# Fitting a minibinder to a DUF2188 protein

How can a small helical protein cover a patch of leucine, phenylalanine and alanine while accommodating the amides and lysines around it? Nonpolar groups favor burial, whereas polar groups need partners to replace the water they lose. This is the problem posed by a site on a bacterial DUF2188 domain-containing protein.

Target sequence: MANYHVTQKKGQDGWNVQKEGGKKASAVASTQKQAEQLAKQFSSNNGGGEVRIHRPNGGPIRDSDTVKPGNDPKSIKDTKY

Starting minibinder, 78 residues: SELEDIASTLINALEKKGSKPARELIDAVKKVVGASGDERKKALKDARAAAAKVKKKHHDEILHLMIDSFLNYAADES

This is the structural model for those sequences.
């Protein structure tokens, strides 16, 4: 399970993507929307989970989106049973 | 490790592009992950050059952010 947070620190121009329990941001994006897209891609590739979106400027969690595991079985050549 | 997770996500995105610059960057990313100390610093320099070619070829904003995120994370970790 890979939960990620989308945060903006006080005074920060951009938005961080940080794995829950991680020591530092996995990614930084210019907008909340881009950070959400990145967080979903990271979560999907790493087993899926929740993307928890915070209010701006150091605010608390406002929302949580459920991300299914990064199963792209059609774009990944099939794993056979 | 988190660097490996970031690298894996980027490599998957690059594989979908299929271009020569994308394949070259995949190789460079793998070298960064497998290197440490001064070798990682050199591998990062090479990866930045490969990244520039990918950014010139592909105008996918999310891909650009993944590339930058990987490079910055790897540089900060070393």

All structures and binding effects here are computed, and only experiments could confirm them. Each step mutates the binder, working from the best design so far, called the parent.

## Step 1: serine in place of Thr9

What does removing one methyl group from helix 1 do?

Prediction: The design is predicted to bind worse, so threonine stays. Serine still hydrogen-bonds to target Asn45 and adds a bond to Asn46, but loses threonine's packing against Gln41. Binder Ile6 and Met66 also lose contacts, suggesting that the methyl supports the surrounding fit.

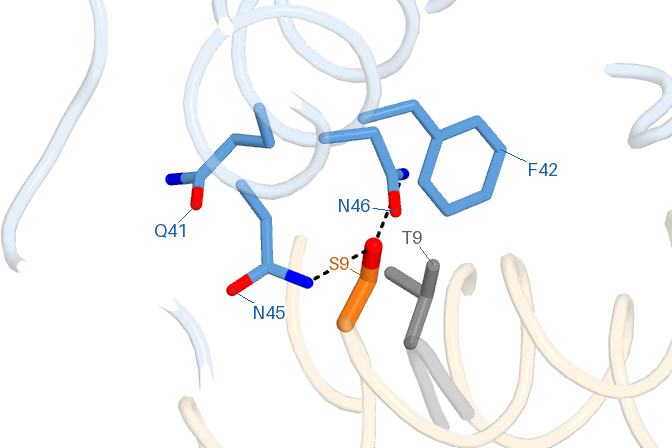
Serine (orange) replaces Thr9 (gray) beside target Gln41, Phe42, Asn45 and Asn46 (blue). In every panel, a dashed line is a polar contact in that particular model; a bond that most other predictions lack is treated as absent in the text.

## Step 2: lysine in place of Ala49

Does a positive charge on helix 3 matter?

Prediction: Computed binding is about the same, and alanine is retained. Neither side chain has a lasting contact with the target. Binder Ser8 and Glu15 gain interactions with target Lys74, without evident benefit.

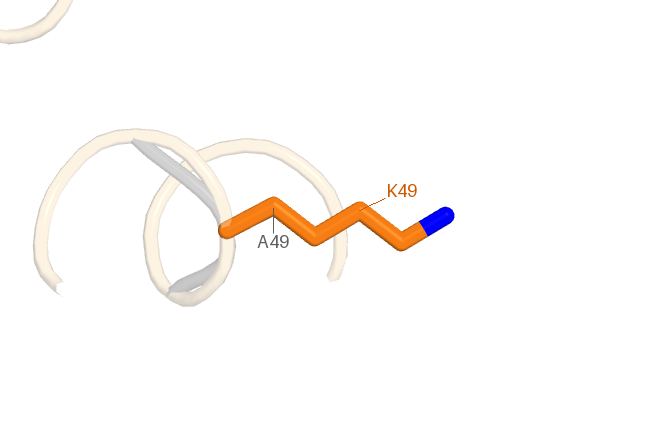
Lysine replaces Ala49, with the parent overlaid on the new pose and no target residue nearby.

## Step 3: isoleucine in place of Leu65

What happens when a helix 4 side chain branches closer to the backbone?

Prediction: This design is predicted to bind better and becomes the parent. Both isomers rest against target Gln34 and Leu38, while binder Tyr73 loses contact with target Ala25. The contacts do not explain the gain.

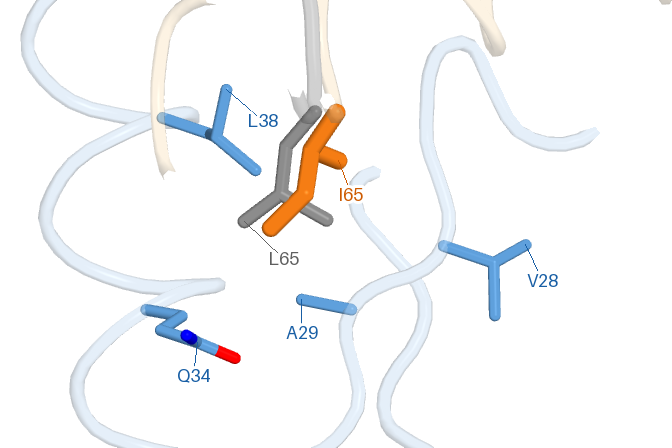
Isoleucine replaces Leu65 near target Ala29, Gln34 and Leu38.

## Step 4: serine in place of Ala13

What is an extra hydroxyl on helix 1 worth?

Prediction: The mutant is predicted to bind about as well, so the parent stands. Alanine has no stable contact, whereas serine hydrogen-bonds to target Gln41. That bond may merely repay the cost of displacing water.

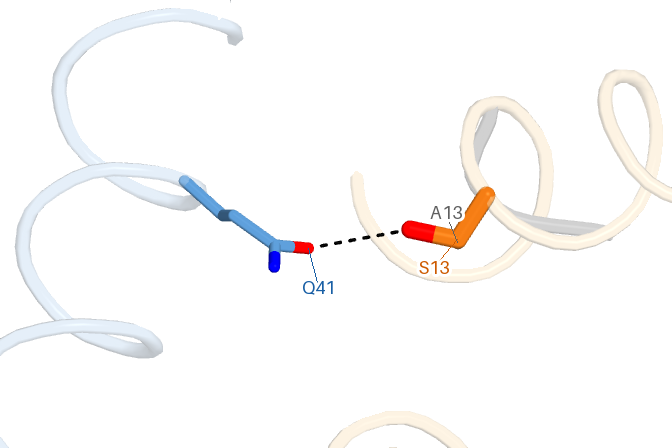
Serine replaces Ala13 beside target Gln41.

## Step 5: aspartate in place of Asn12, phenylalanine in place of Met66

How do an acid on helix 1 and a ring on helix 4 fare together?

Prediction: The pair is predicted to bind far worse and is dropped. Asn12 hydrogen-bonds to target Asn45, which aspartate only grazes, perhaps because its side chain cannot donate a hydrogen bond. Phenylalanine keeps methionine's contact with target Leu38 and adds Phe42, but may be too rigid. Either mutation could be responsible.

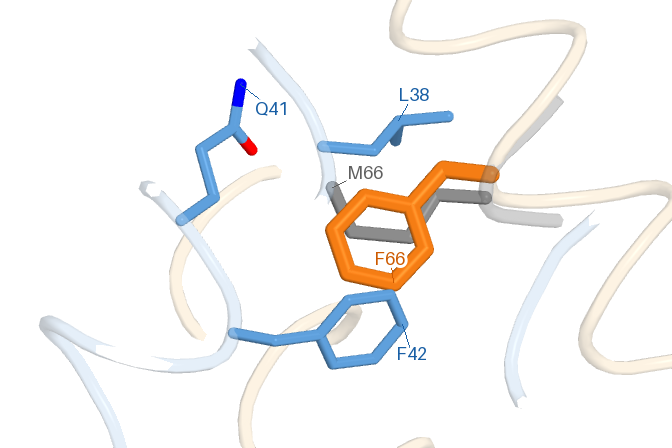
Phenylalanine replaces Met66 near target Leu38, Gln41 and Phe42.

## Step 6: serine in place of Glu61

What if this helix 4 acid becomes short and neutral?

Prediction: Modelled binding is essentially unchanged, and glutamate stays. In this parent it only brushes target Gln34, as does serine, so there is probably little to lose.

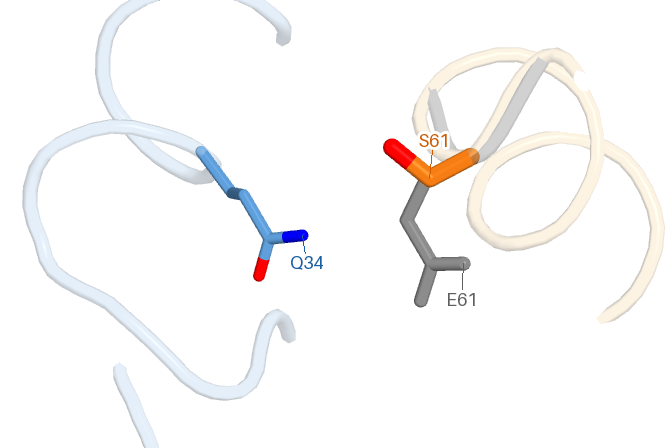
Serine replaces Glu61 near target Gln34.

## Step 7: aspartate in place of Ile65

How does a charge compare with a hydrocarbon on helix 4?

Prediction: With aspartate, the design is predicted to bind worse, so isoleucine remains. Packing against target Gln34 and Leu38 gives way to contact with Ala29. A carboxylate probably suits this largely nonpolar spot poorly, even though binder Ser69 gains a hydrogen bond to the backbone of target Val28.

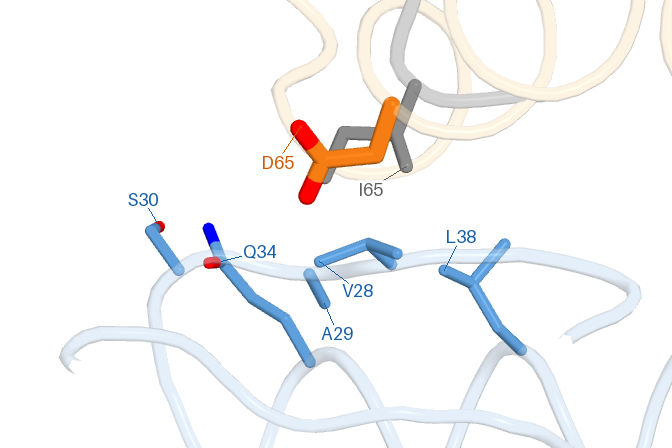
Aspartate replaces Ile65 near target Val28, Ala29, Gln34 and Leu38.

## Step 8: valine in place of Ala13, glutamate in place of Ser69

What comes of enlarging small residues on helices 1 and 4?

Prediction: The result is predicted to bind worse, and neither mutation is kept. Valine scarcely reaches target Gln41. Glutamate retains serine's contact with target Ala27, adds packing against Val28 and hydrogen-bonds to its backbone. Stripping water from the charge may cost more than these contacts return, though valine could also contribute.

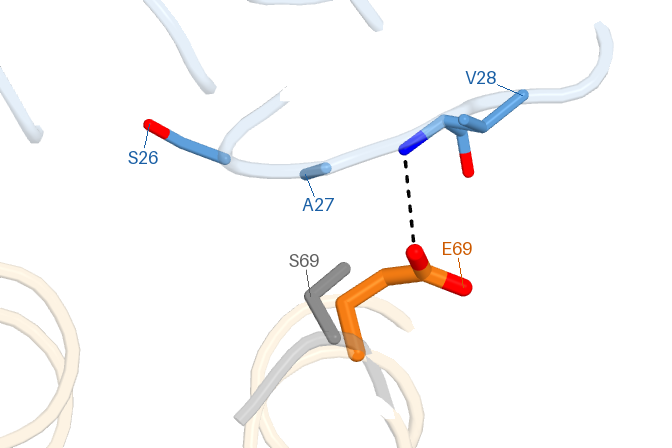
Glutamate replaces Ser69 beside target Ser26, Ala27 and Val28.

## Step 9: arginine in place of Glu2

What does reversing a charge at the start of helix 1 do?

Prediction: The arginine design is predicted to bind worse and is set aside. Glutamate's hydrogen bond to target Ser26 disappears, and arginine lies against target Lys19. Repulsion between the positive charges is a plausible cause.

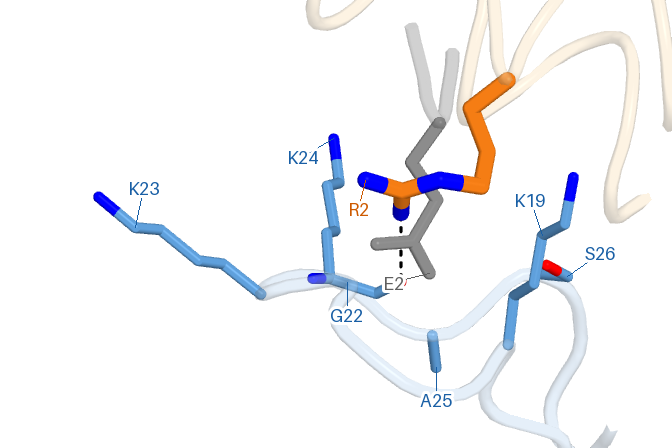
Arginine replaces Glu2 near target Lys19, Lys23, Lys24 and Ser26.

## Step 10: serine in place of Ala13, glycine in place of Ser69

What if helix 1 gains a hydroxyl while helix 4 sheds a side chain?

Prediction: This combination is predicted to bind better, and both mutations carry forward. Ser13 again hydrogen-bonds to target Gln41, and binder Glu2 gains contact with target Lys19. Where Ser69 presses on target Ala27, glycine only skims Ser26 and Ala27. Since Ser13 alone is neutral in step 4, glycine appears to matter, alone or in combination, perhaps by giving the target's strand room.

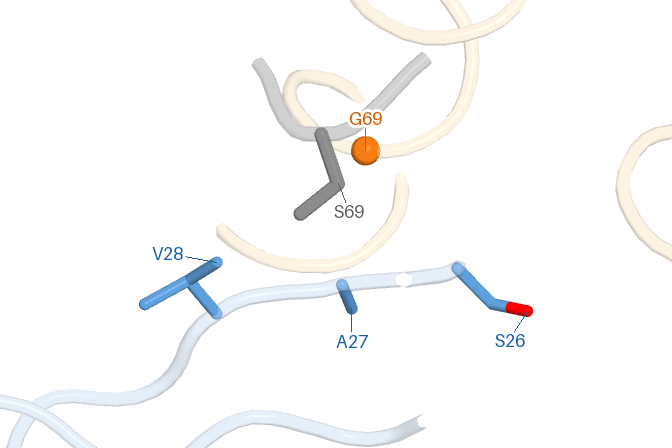
Glycine replaces Ser69 opposite target Ser26, Ala27 and Val28.

## Step 11: tyrosine in place of Thr9, leucine in place of Asn12

How does helix 1 fare with more nonpolar bulk?

Prediction: The design is predicted to bind worse, leaving the parent in place. Tyrosine reaches target Tyr4 but gives up threonine's packing against Gln41. Both new residues touch target Asn45, yet neither hydrogen-bonds to it as before, and binder Ser8 loses its bond there too. Leaving that amide without these partners may outweigh the added packing.

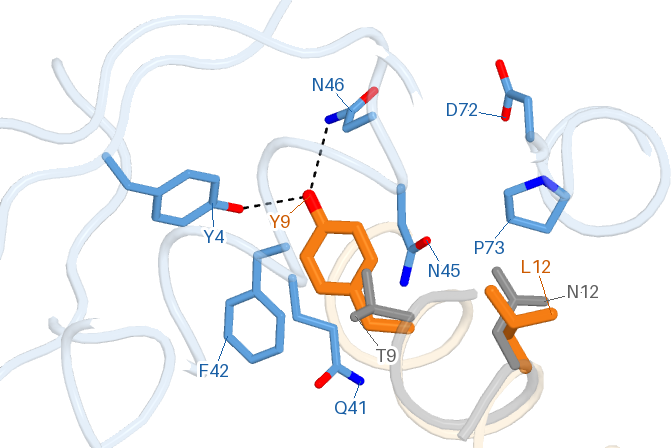
Tyrosine replaces Thr9 and leucine replaces Asn12 near target Tyr4, Phe42, Asn45 and Asn46.

## Step 12: leucine in place of Ser1, glycine in place of Ile6

What follows from adding bulk at the terminus and removing it from helix 1?

Prediction: This variant is predicted to bind far worse and is discarded. Position 1 makes no lasting contact either way. Ile6 covers target Ser26 and Phe42, which glycine hardly reaches, and the binder shifts. Lost packing and a more flexible helix are likely causes, although neither mutation is tested alone.

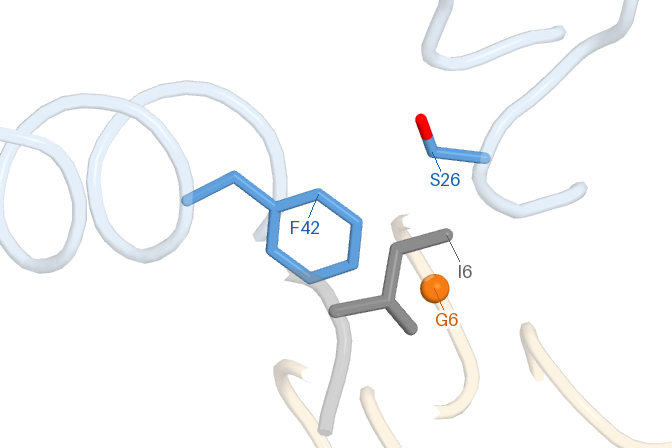
Glycine replaces Ile6 near target Ser26 and Phe42.

## Step 13: phenylalanine in place of Glu61, histidine in place of Tyr73

What if helix 4 gains one ring and shrinks another?

Prediction: The double mutant is predicted to bind far worse, so the parent stays. Glu61 hydrogen-bonds to target Gln34 in this parent, while phenylalanine only grazes it. Histidine, like tyrosine, lies against target Lys24, but may cover it less well. The contacts cannot apportion the loss.

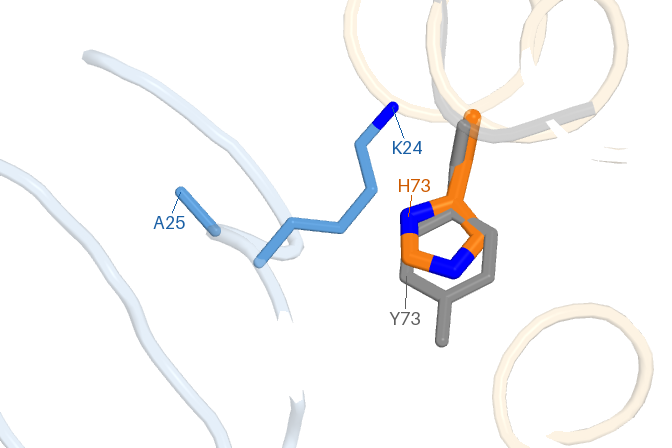
Histidine replaces Tyr73 beside target Lys24 and Ala25.

## Step 14: valine in place of Asp5, glutamine in place of Thr9

How does helix 1 respond to losing an acid and gaining an amide?

Prediction: Together they give a design predicted to bind far worse, and both are dropped. Valine still touches target Asn46 but cannot form aspartate's salt bridge to Lys19. Glutamine keeps a hydrogen bond to target Asn45 and trades the one to Asn46 for Gln41's backbone. Binder Ser8 and Ser13 also lose hydrogen bonds, suggesting a broadly disturbed polar network.

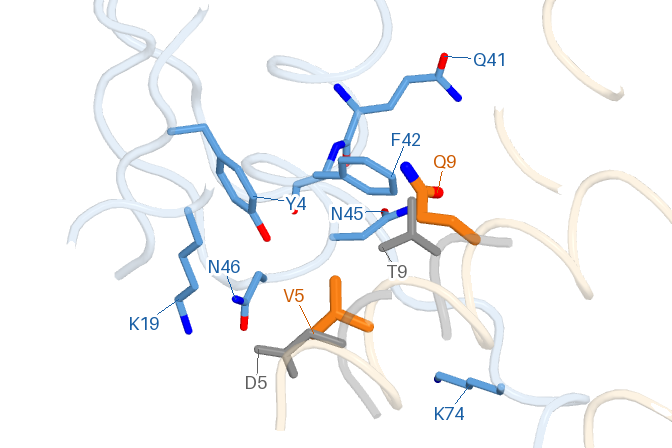
Valine replaces Asp5 and glutamine replaces Thr9 near target Lys19, Gln41, Asn45 and Asn46.

## Step 15: glycine in place of Ile65

What does removing this helix 4 side chain do?

Prediction: Without it, the design is predicted to bind far worse, so isoleucine is kept. Isoleucine fits against target Ala29, Gln34 and Leu38, whereas glycine merely brushes Ala27 and Val28. The mutation probably leaves a gap in the nonpolar packing and may loosen the helix.

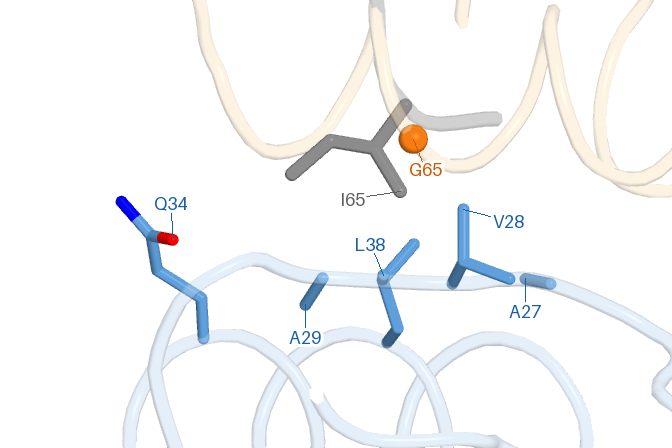
Glycine replaces Ile65 near target Ala27, Val28, Ala29, Gln34 and Leu38.

## Step 16: valine in place of Glu2, isoleucine in place of Glu4

What happens when two helix 1 acids become branched hydrocarbons?

Prediction: The pair is predicted to bind better and becomes the parent. Valine keeps the contact with target Lys19 but loses the hydrogen bond to Ser26. Glu4 hardly meets target Ile76, whereas isoleucine settles against Lys77. Lysine's carbon chain may offer both residues a nonpolar surface. Binder Asp5, Met66 and Tyr73 also gain contacts, while Ser13 loses its hydrogen bond. Neither mutation can be credited alone.

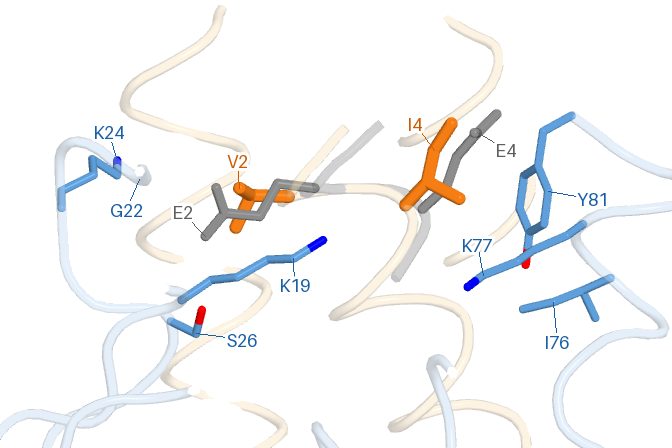
Valine replaces Glu2 and isoleucine replaces Glu4 near target Lys19, Ser26, Ile76 and Lys77.

## Step 17: leucine in place of Ile65

How does the original helix 4 residue fare in this parent?

Prediction: It is predicted to bind about equally well, and isoleucine stays. Both contact target Ala29, Gln34 and Leu38. The preference in step 3 therefore seems to depend on the rest of the binder.

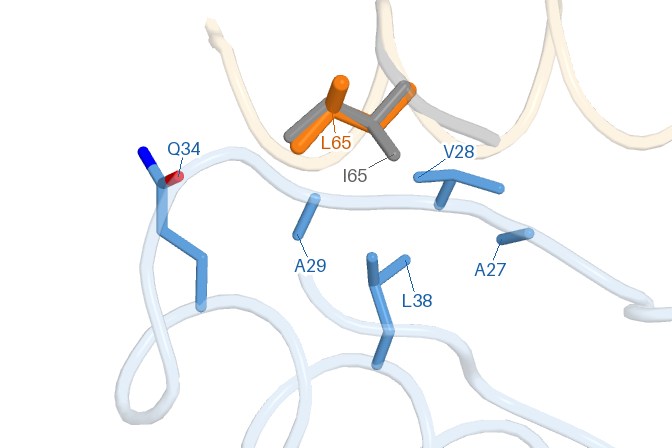
Leucine replaces Ile65 beside target Ala29, Gln34 and Leu38.

## Step 18: tyrosine in place of Asp5

What does exchanging a short acid for a ring on helix 1 do?

Prediction: This mutant is predicted to bind far worse, so aspartate remains. Asp5 forms salt bridges with target Lys19 and Lys77 and touches Asn46. Tyrosine instead meets target Lys24, with the binder docked differently, suggesting that the acid helps set the binder's position.

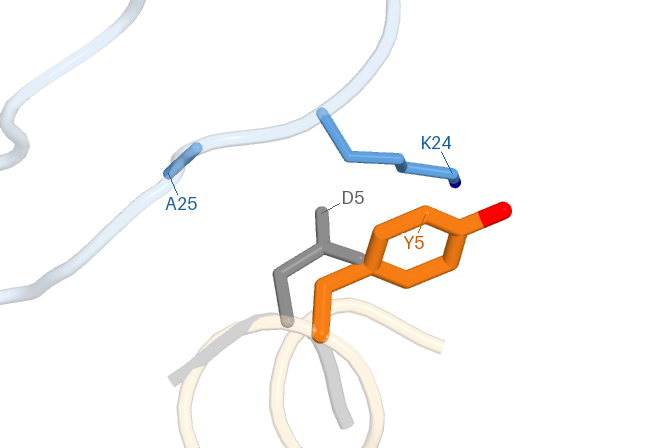
Tyrosine replaces Asp5 near target Lys24 and Ala25, with the parent overlaid on the new pose.

## Step 19: tyrosine in place of Ser8, phenylalanine in place of Thr9

How do adjacent aromatic rings fare on helix 1?

Prediction: The design is predicted to bind far worse and is not kept. Tyrosine lies against target Asn45, Pro73 and Ile76, and phenylalanine against Leu38, Gln41 and Phe42. The original hydroxyls' hydrogen bonds to target Asn45 and Asn46 vanish, and the rings apparently cannot compensate.

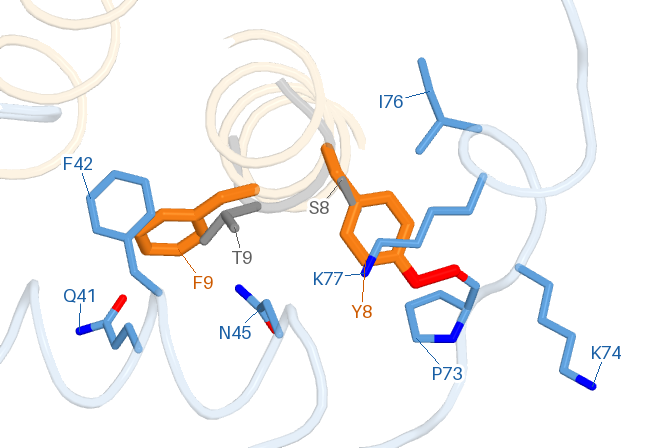
Tyrosine replaces Ser8 and phenylalanine replaces Thr9 near target Gln41, Phe42, Asn45 and Ile76.

## The resulting design

The best design comes from step 16 and is predicted to bind far better than the start, with a confidently modelled interface. It carries valine in place of Glu2, isoleucine in place of both Glu4 and Leu65, serine in place of Ala13, and glycine in place of Ser69.

Final sequence: SVLIDIASTLINSLEKKGSKPARELIDAVKKVVGASGDERKKALKDARAAAAKVKKKHHDEILHIMIDGFLNYAADES

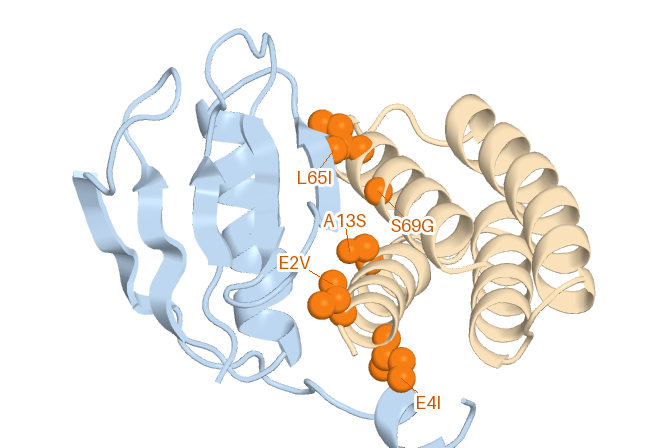
The final complex shows the target in pale blue, the binder in pale orange and the mutated side chains as orange spheres.

## What this target wants

The predictions favor an interface carried by binder helices 1 and 4. On helix 1, they favor an acid at position 5 for target Lys19 and Lys77, a hydrophobic residue at 6 for Phe42, and small hydroxyl-bearing residues at 8 and 9 for Asn45 and Asn46, with threonine preferred at 9. Branched hydrocarbons at 2 and 4 are favored as a pair.

On helix 4, the models favor isoleucine or leucine at 65, covering target Leu38 alongside binder Met66, and glycine at 69, tested together with serine at 13. Binder Tyr73 and Asp76 engage target Lys24.

The predictions argue against arginine at 2, losing the acid at 5, and aspartate or glycine at 65. Paired mutations also caution against glycine at 6, bulky residues at 8 and 9, and glutamate at 69. Extra contacts alone do not ensure better predicted binding, especially when they displace existing hydrogen bonds.